# Shaping a minibinder against an MmcQ/YjbR family protein

The starting design is a helical minibinder of 65 residues that rests its first two helices, and the loop between them, against its target, an MmcQ/YjbR family DNA-binding protein from Thomasclavelia. All structures and binding effects here are computational predictions, with no experimental measurements behind them.

Target sequence: MQQCIDGNPYRTRILDYVAERYQSYPQFPWKSAPEHGTLKTAKGKWYGVIMHIPYRSLGIDVDGMTDVCNLKNRPEFIQELIDYKCFYPAYHMNKTYWFTILLDQKLSWKQLQELIDESYRLVSAGK

Starting design: SILFEFLAEFLEEFIRNGVDDMEELYENIMSILEDYPRALEWIRRNHPDTYRLIMRAIREYEESQ

Predicted starting complex, target first:
Amino acid sequence: MQQCIDGNPYRTRILDYVAERYQSYPQFPWKSAPEHGTLKTAKGKWYGVIMHIPYRSLGIDVDGMTDVCNLKNRPEFIQELIDYKCFYPAYHMNKTYWFTILLDQKLSWKQLQELIDESYRLVSAGK
Amino acid sequence: SILFEFLAEFLEEFIRNGVDDMEELYENIMSILEDYPRALEWIRRNHPDTYRLIMRAIREYEESQ
């Protein structure tokens, strides 16, 4: 009994977390992809992007779709983070300052939360 | 193309509202165009206002160098 795909709970948890922690309410600006949302700091700068994309867009040879989240970090940390399991080169964003997280719950919520907080902090500091 | 339609919408939103840093903006645009080399011509034909916005962002950074 297993429901690993139906309603990815990390998507919901991220949106609830940032709304409560940062009063960051996602915007969904794309008519062709209404499930894709931007996460913005109080100054309106993007610190995250949540998308629903094919696994194959990440180079994973699996049919179907998955939720992902793009976040910022420092380039040296991103180079060390990429493992092609939880962390992938950024999808649709600059690969130097952004990276993509597969939201399939292999990454713990605590680690994901820490990465969200770091992205928010870096972008709020003008980075 | 459904993909290129989304890329046009994504780039427009990013350019208008995503970041203030001209270099970061340029690097994101170039990363997408490198990954999808036919996207720019498709956007030029199908969304000429978006194409002009993209090209302006590219030129402004390149002229600032």
């Amino acid at each position: 009994m297993q429901q690993c795909i139906d309603g990815n709970p990390y998507r919901t948890r991220i949106l609830d977390y940032v709304a409560e922690r940062y009063q960051s309410y996602p915007q969904f600006p794309w008519k062709s992809a209404p499930e894709h949302g931007t996460l913005k700091t109080a100054k309106g700068k993007w610190y995250g992007v949540i998308m629903h994309i094919p696994y194959r867009s990440l180079g994973i040879d699996v049919d179907g779709m998955t939720d992902v989240c793009n976040l910022k970090n420092r380039p040296e940390f991103i180079q060390e983070l990429i493992d092609y399991k939880c962390f992938y080169p950024a999808y649709h964003m600059n690969k130097t300052y952004w990276f993509t997280i597969l939201l399939d719950q292999k990454l713990s919520w605590k680690q994901l939360q820490e990465l969200i907080d770091e992205s928010y902090r870096l972008v709020s500091a003008g980075k | 193309s459904i993909l290129f339609e989304f890329l046009a919408e994504f780039l427009e939103e990013f350019i208008r509202n995503g970041v203030d840093d001209m270099e970061e903006l340029y690097e994101n645009i170039m990363s997408i165009l490198e990954d999808y080399p036919r996207a720019l011509e498709w956007i030029r034909r199908n969304h000429p206002d978006t194409y002009r916005l993209i090209m302006r962002a590219i030129r402004e950074y390149e002229e600032s160098q």

On binder helix 1, F6, F10 and F14 lie against a patch that includes target W30, W46, H92 and M93. Helix 2 faces a more polar surface around target K72, N94 and W98. Each variant is compared with the reference, the best design so far, which at first is the starting design.

## The two helices and their connecting loop

What do F10M, E27T and N28S do together? Binder F10 rests on target W30, W46, H92 and M93, while E27 and N28 hydrogen-bond to target N94. The combination is predicted to be tolerated, with no gain, so the reference stays. M10 keeps all its partners but M93, T27 retains a hydrogen bond, and S28 only grazes N94. New contacts elsewhere, including binder E24 against target Y97, may offset the losses.

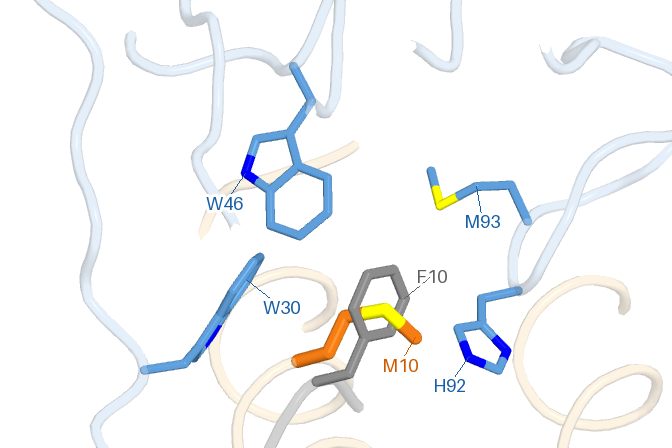
F10M beside target W30, W46, H92 and M93, with the old side chain gray, the new one orange and target residues blue. In every panel, a dashed line is a polar contact in that particular model; the description keeps to bonds found in a majority of the models.

How does N17E fare alongside E24D? Binder N17 only brushes target K40, G44 and W46, while E24 forms a salt bridge with target K72 and a hydrogen bond with W98. Predicted affinity increases, and this variant becomes the reference. E17 pairs with K40. The shorter D24 keeps both earlier bonds, adds hydrogen bonds to target N94 and lies against Y97 and W98. Either mutation could account for the gain.

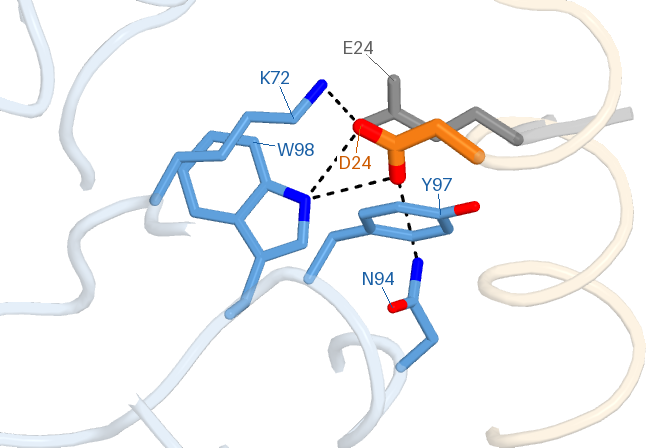
E24D with target K72, N94, Y97 and W98.

What follows from L3R, D24N and Y36P? Binder L3 skims target H92, Y36 leans on it, and D24 holds the network around target K72. Predicted affinity decreases sharply, and no reliable binding mode emerges. Asparagine lacks the charge for a salt bridge, and proline trades an aromatic ring for a constrained backbone, but the effects cannot be separated.

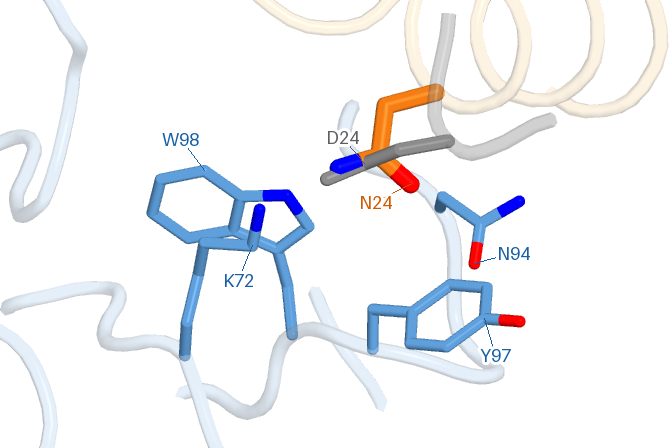
D24N with target K72, N94, Y97 and W98.

## Helix 2 and its neighbours

What does N28E do alone? Binder N28 sits against target M93 and hydrogen-bonds to N94, including its backbone. The mutation is predicted to be damaging and leaves the binder's placement uncertain. Glutamate cannot donate a side-chain hydrogen bond, and its charge may be poorly accommodated beside M93.

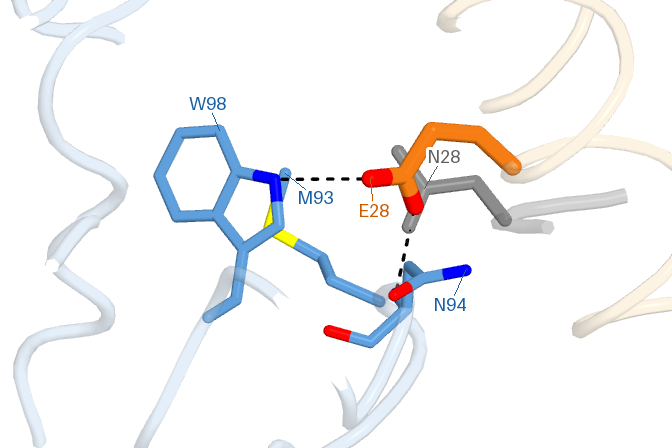
N28E with target M93, N94 and W98.

How about E5D with Y36L? Binder E5 hardly reaches target S32, while Y36 rests on target H92. A large decrease in affinity is predicted, with no dependable model of the complex. Losing the ring against H92 is the likelier cause, since position 5 makes so little contact, though neither mutation is made alone.

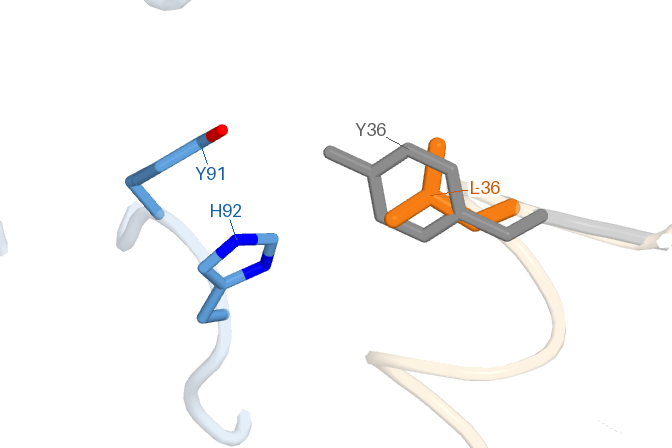
Y36L with target Y91 and H92.

What happens when E27Y and S31W add aromatic rings to helix 2? Binder E27 and S31 both touch target N94, and E27 hydrogen-bonds to target T96. Predicted affinity decreases, and the binder has no well-defined position. The rings may crowd the target's N94 loop.

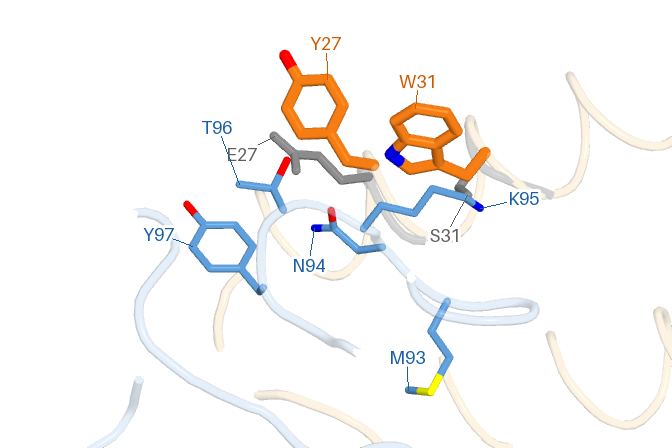
S31W and E27Y along target M93, N94, K95, T96 and Y97.

And if E27Y is paired with G18V? Binder G18 makes a backbone-to-backbone hydrogen bond with target W46, and E27 contacts target N94 and T96. This pair is predicted to be severely damaging, again without a trustworthy complex. Glycine can adopt backbone angles that valine resists, so the loop may lose its fit to W46. Tyrosine may also contribute. The reference still carries only N17E and E24D.

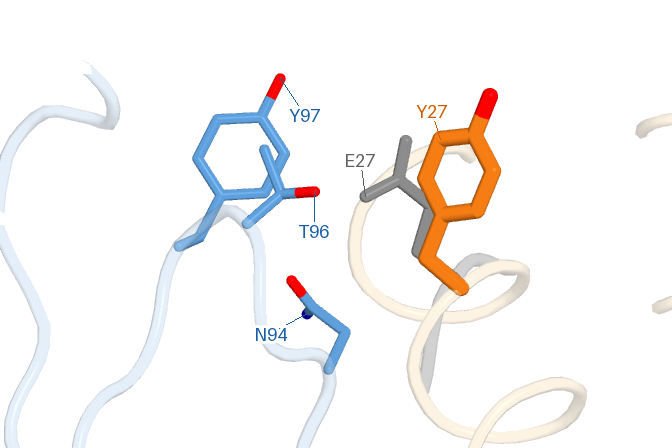
E27Y with target N94, T96 and Y97.

## Helix 1 and the target's W30 loop

What is the effect of F6E, E9L and E23D? Binder F6 nestles among target W30, A33, H36 and H92, E9 hydrogen-bonds to target W30 and S32, and E23 to target Y97. The set is predicted to be damaging. E6 and D23 make only glancing contact, and L9 lies on W30 without the hydrogen bonds. All three positions lose interactions, so each may share the cost.

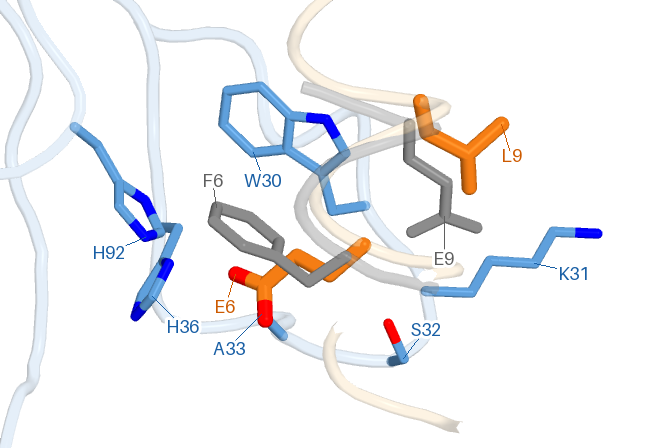
F6E and E9L with target W30, K31, S32, A33, H36 and H92.

Does reversing a charge with E5R matter? Binder E5 lies at the rim, just touching target S32. Predicted affinity is essentially unchanged, and the reference stays. R5 is equally detached, which probably explains why its charge matters little.

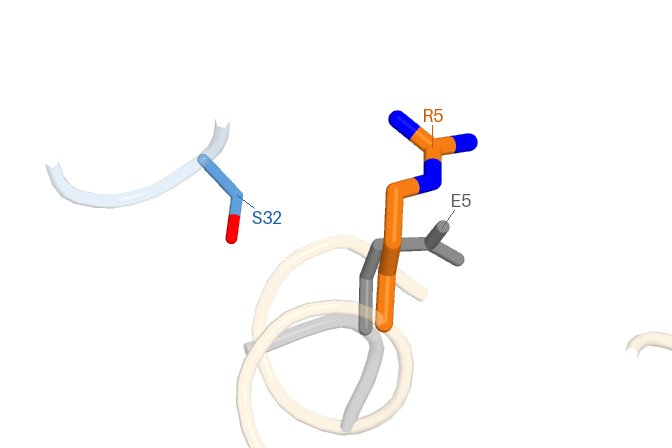
E5R near target S32.

What does E9H change? Binder E9 lies on target W30 and hydrogen-bonds to it and to S32. Histidine is predicted to be tolerated but is not carried forward. It gives up those bonds and settles against target P29 and W30, which binder E13 stops touching. Ring packing may make up for the lost polar contacts.

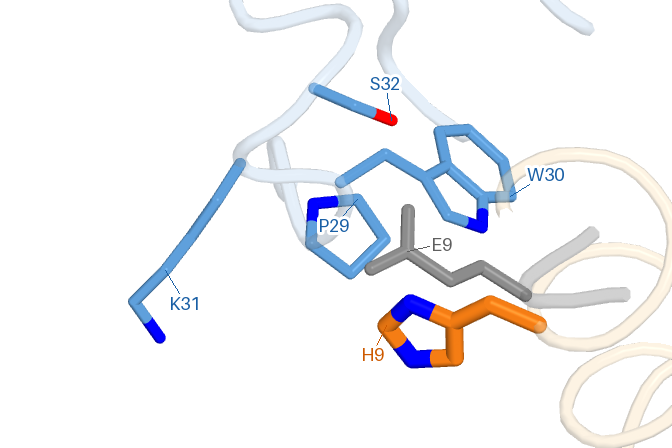
E9H with target P29, W30, K31 and S32.

How does F6N fare by itself? Binder F6 fills the space among target W30, A33, H36 and H92. Predicted affinity decreases. N6 hydrogen-bonds to target S32 but loses the ring's packing, and binder N28 loosens its hold on target N94. This site appears to need nonpolar bulk more than a hydrogen bond.

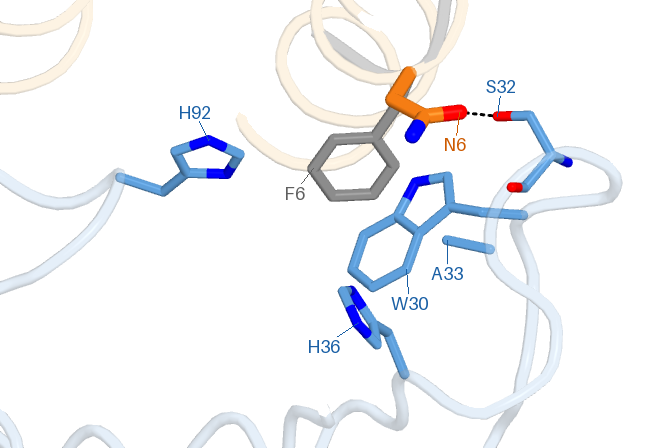
F6N with target W30, S32, A33, H36 and H92.

What about the charge reversal E13R? In the reference, binder E13 lies across target P29, W30 and W46. The mutation is predicted to be advantageous and joins the reference. R13 touches the same residues and brings a positive charge close to target K40, normally a liability. The contacts do not explain the gain.

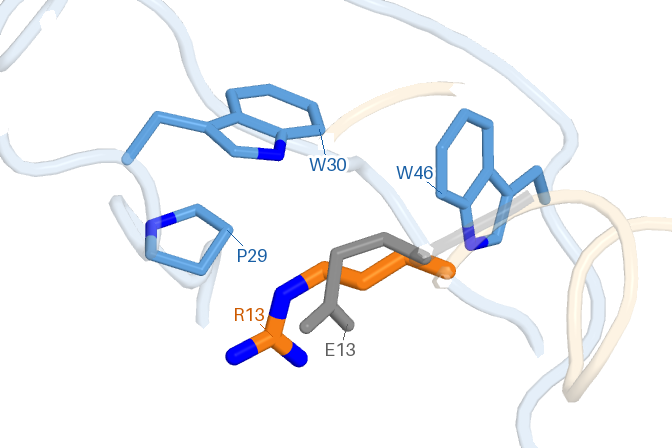
E13R with target P29, W30 and W46.

## The connecting loop and the start of helix 2

What comes of E17N and D24E, both starting residues, combined with N28Q? Binder E17 pairs with target K40, D24 with target K72, and N28 bonds to target N94. Predicted affinity holds level, so the reference is kept. N17 exchanges the salt bridge for hydrogen bonds to target K43 and K45, E24 still pairs with K72, and Q28 keeps N94 while reaching the backbone of target H92. Because glutamine is as long as glutamate, the earlier N28E result more likely reflects charge or hydrogen bonding than size.

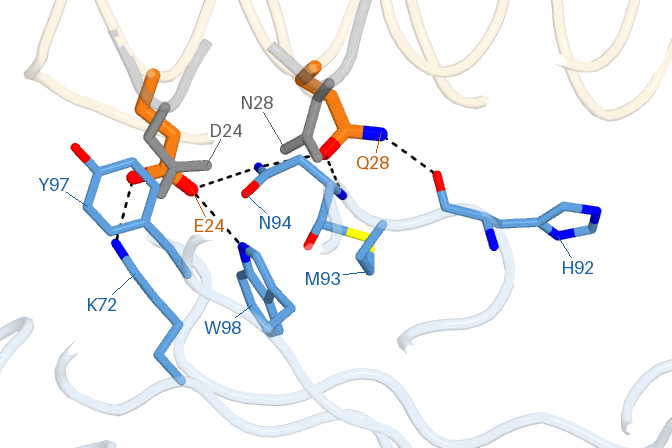
D24E and N28Q with target K72, H92, M93, N94, Y97 and W98.

What do D20R and D24Q do? Binder D20 forms a salt bridge with target K45, and D24 with target K72. Predicted affinity decreases steeply, and the binder cannot be placed with confidence. Neither new residue can form these bridges, and arginine probably repels the nearby lysines.

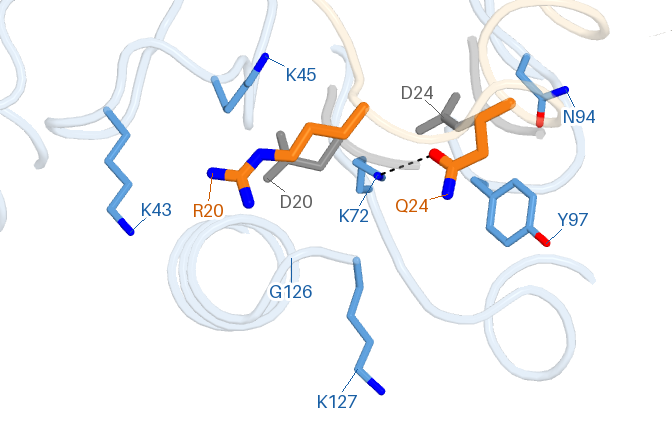
D24Q and D20R among target K43, K45, K72, N94, Y97 and K127.

How does D24Q fare with E9W and D20W? Binder E9 contacts target W30 and S32, while D20 and D24 pair with target K45 and K72. The variant is predicted to be highly damaging and gives no credible binding mode. Loss of the same acids is a plausible common cause, although the bulky tryptophans may add to it.

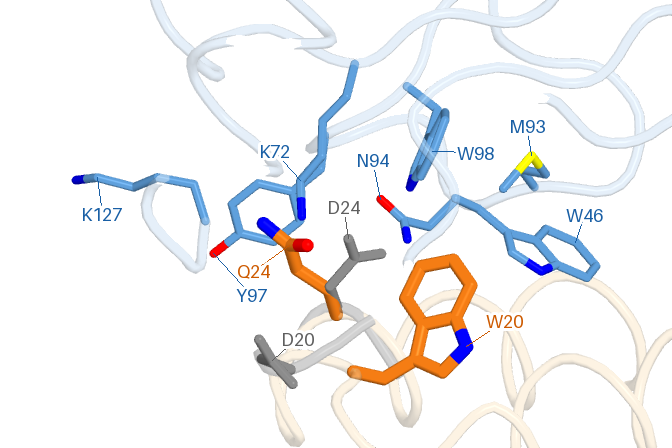
D24Q and D20W laid onto the earlier design's pose, with target W46, K72, M93, N94, Y97, W98 and K127.

## The W30 and N94 patches, and binder helix 4

What is the result of E5D, R13S and N28T? Binder E5 grazes target S32, R13 covers target P29, W30 and W46 near K40, and N28 contacts target M93 and N94. Predicted affinity increases, and all three enter the reference. S13 hydrogen-bonds to W30 and removes the like charge near K40, T28 keeps the hydrogen bonds to N94, and D5 remains peripheral. No single mutation can be credited, but the presence of E5D here points further toward Y36L as the cause of that earlier loss.

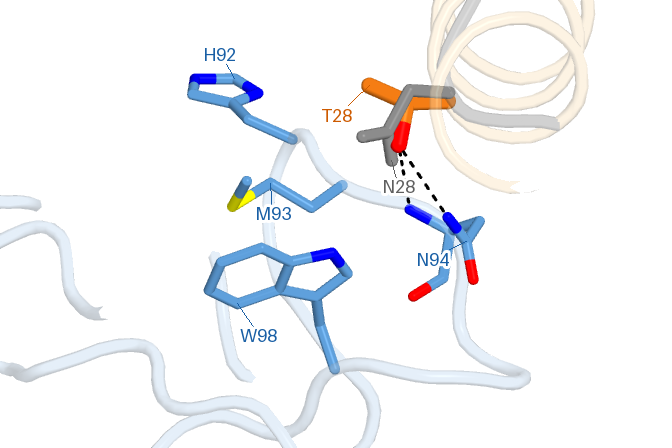
N28T with target H92, M93, N94 and W98.

What happens with S13E and T50V? Binder S13 touches target W30 and W46 and hydrogen-bonds to W30, while T50, on helix 4, has no lasting target contact. The pair is predicted to be damaging. E13 packs against the tryptophans and target P29 without that hydrogen bond, and binder E9 loses its bond to the backbone of target K31. Glutamate probably suits position 13 less well, though V50 could act through the binder's fold.

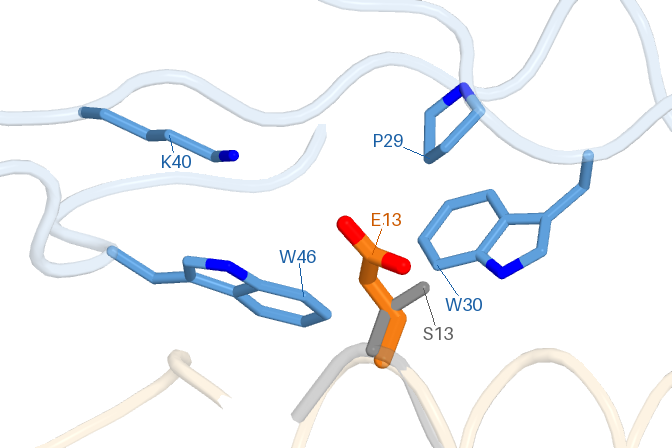
S13E with target P29, W30, K40 and W46.

What does E27L do? At this stage binder E27 simply rests against target N94. Leucine is predicted to be advantageous and is carried forward. L27 keeps that contact and adds target Y97, whose ring likely suits a medium-sized nonpolar side chain.

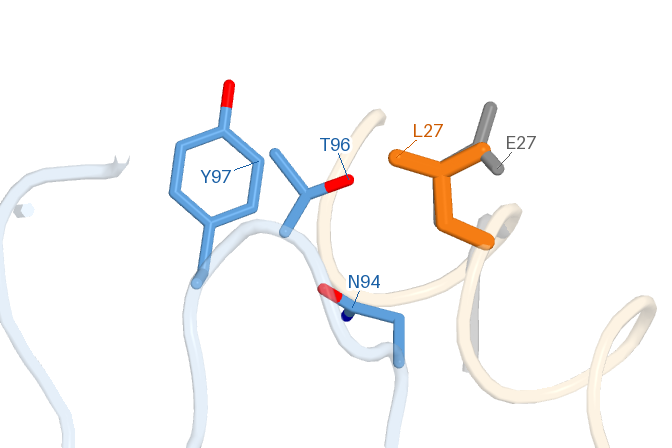
E27L with target N94, T96 and Y97.

Does L53I make a difference? Binder L53, on helix 4, makes no persistent contact with the target. The mutation is predicted to be tolerated without benefit, so the reference stays. I53 is also away from the interface, and a new hydrogen bond from binder E17 to target W46 brings no clear gain.

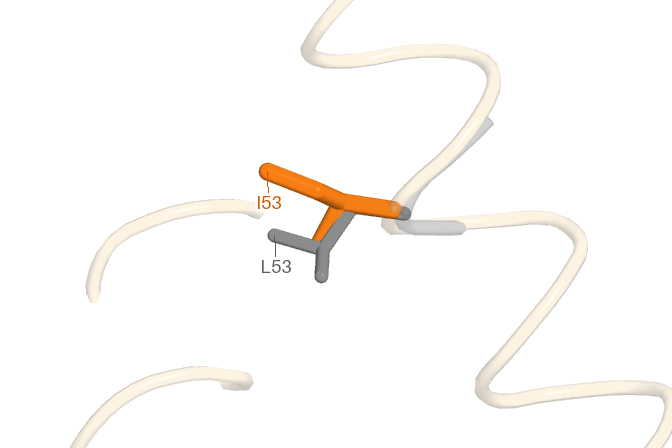
L53I, with no target residue close enough to be drawn.

## What this target wants from a binder

The best design carries E5D, E13S, N17E, E24D, E27L and N28T. Its interface is confidently modelled, and its predicted affinity is far higher than that of the starting design.

Final design: SILFDFLAEFLESFIREGVDDMEDLYLTIMSILEDYPRALEWIRRNHPDTYRLIMRAIREYEESQ

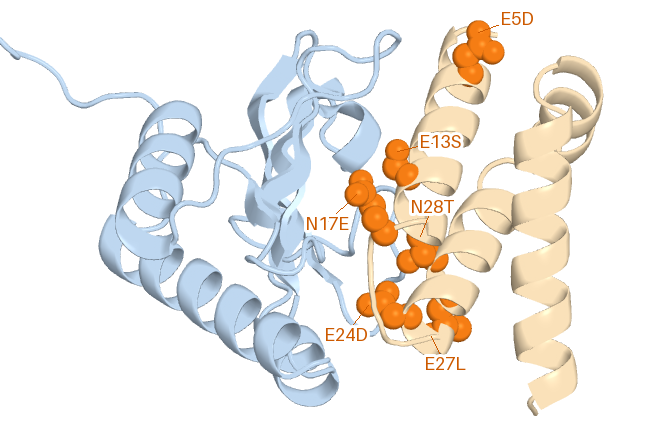
The final complex, with the target pale blue, the binder pale orange and side chains that differ from the start as orange spheres.

The predictions favor large nonpolar side chains at binder positions 6, 10 and 14, covering target W30, W46, H92 and M93. Phenylalanine at 6 has the most direct support, while methionine is tolerated at 10 in one combination. Serine suits 13, leucine suits 27, and 28 prefers a neutral hydrogen-bonding residue facing target N94. Positions 5 and 9 allow some variation.

They also favor acids at binder 20 and 24, opposite target K45 and K72, along with G18 in the loop and Y36 against target H92, although this evidence comes from combined mutations. E17 supplies a useful-looking but replaceable salt bridge to target K40.

The clearest things to avoid are a small polar residue at binder 6 and glutamate at 28. More tentatively, the predictions disfavor glutamate at 13, bulky rings at 27 and 31, and removing the acids that meet the target's lysines at 20 and 24.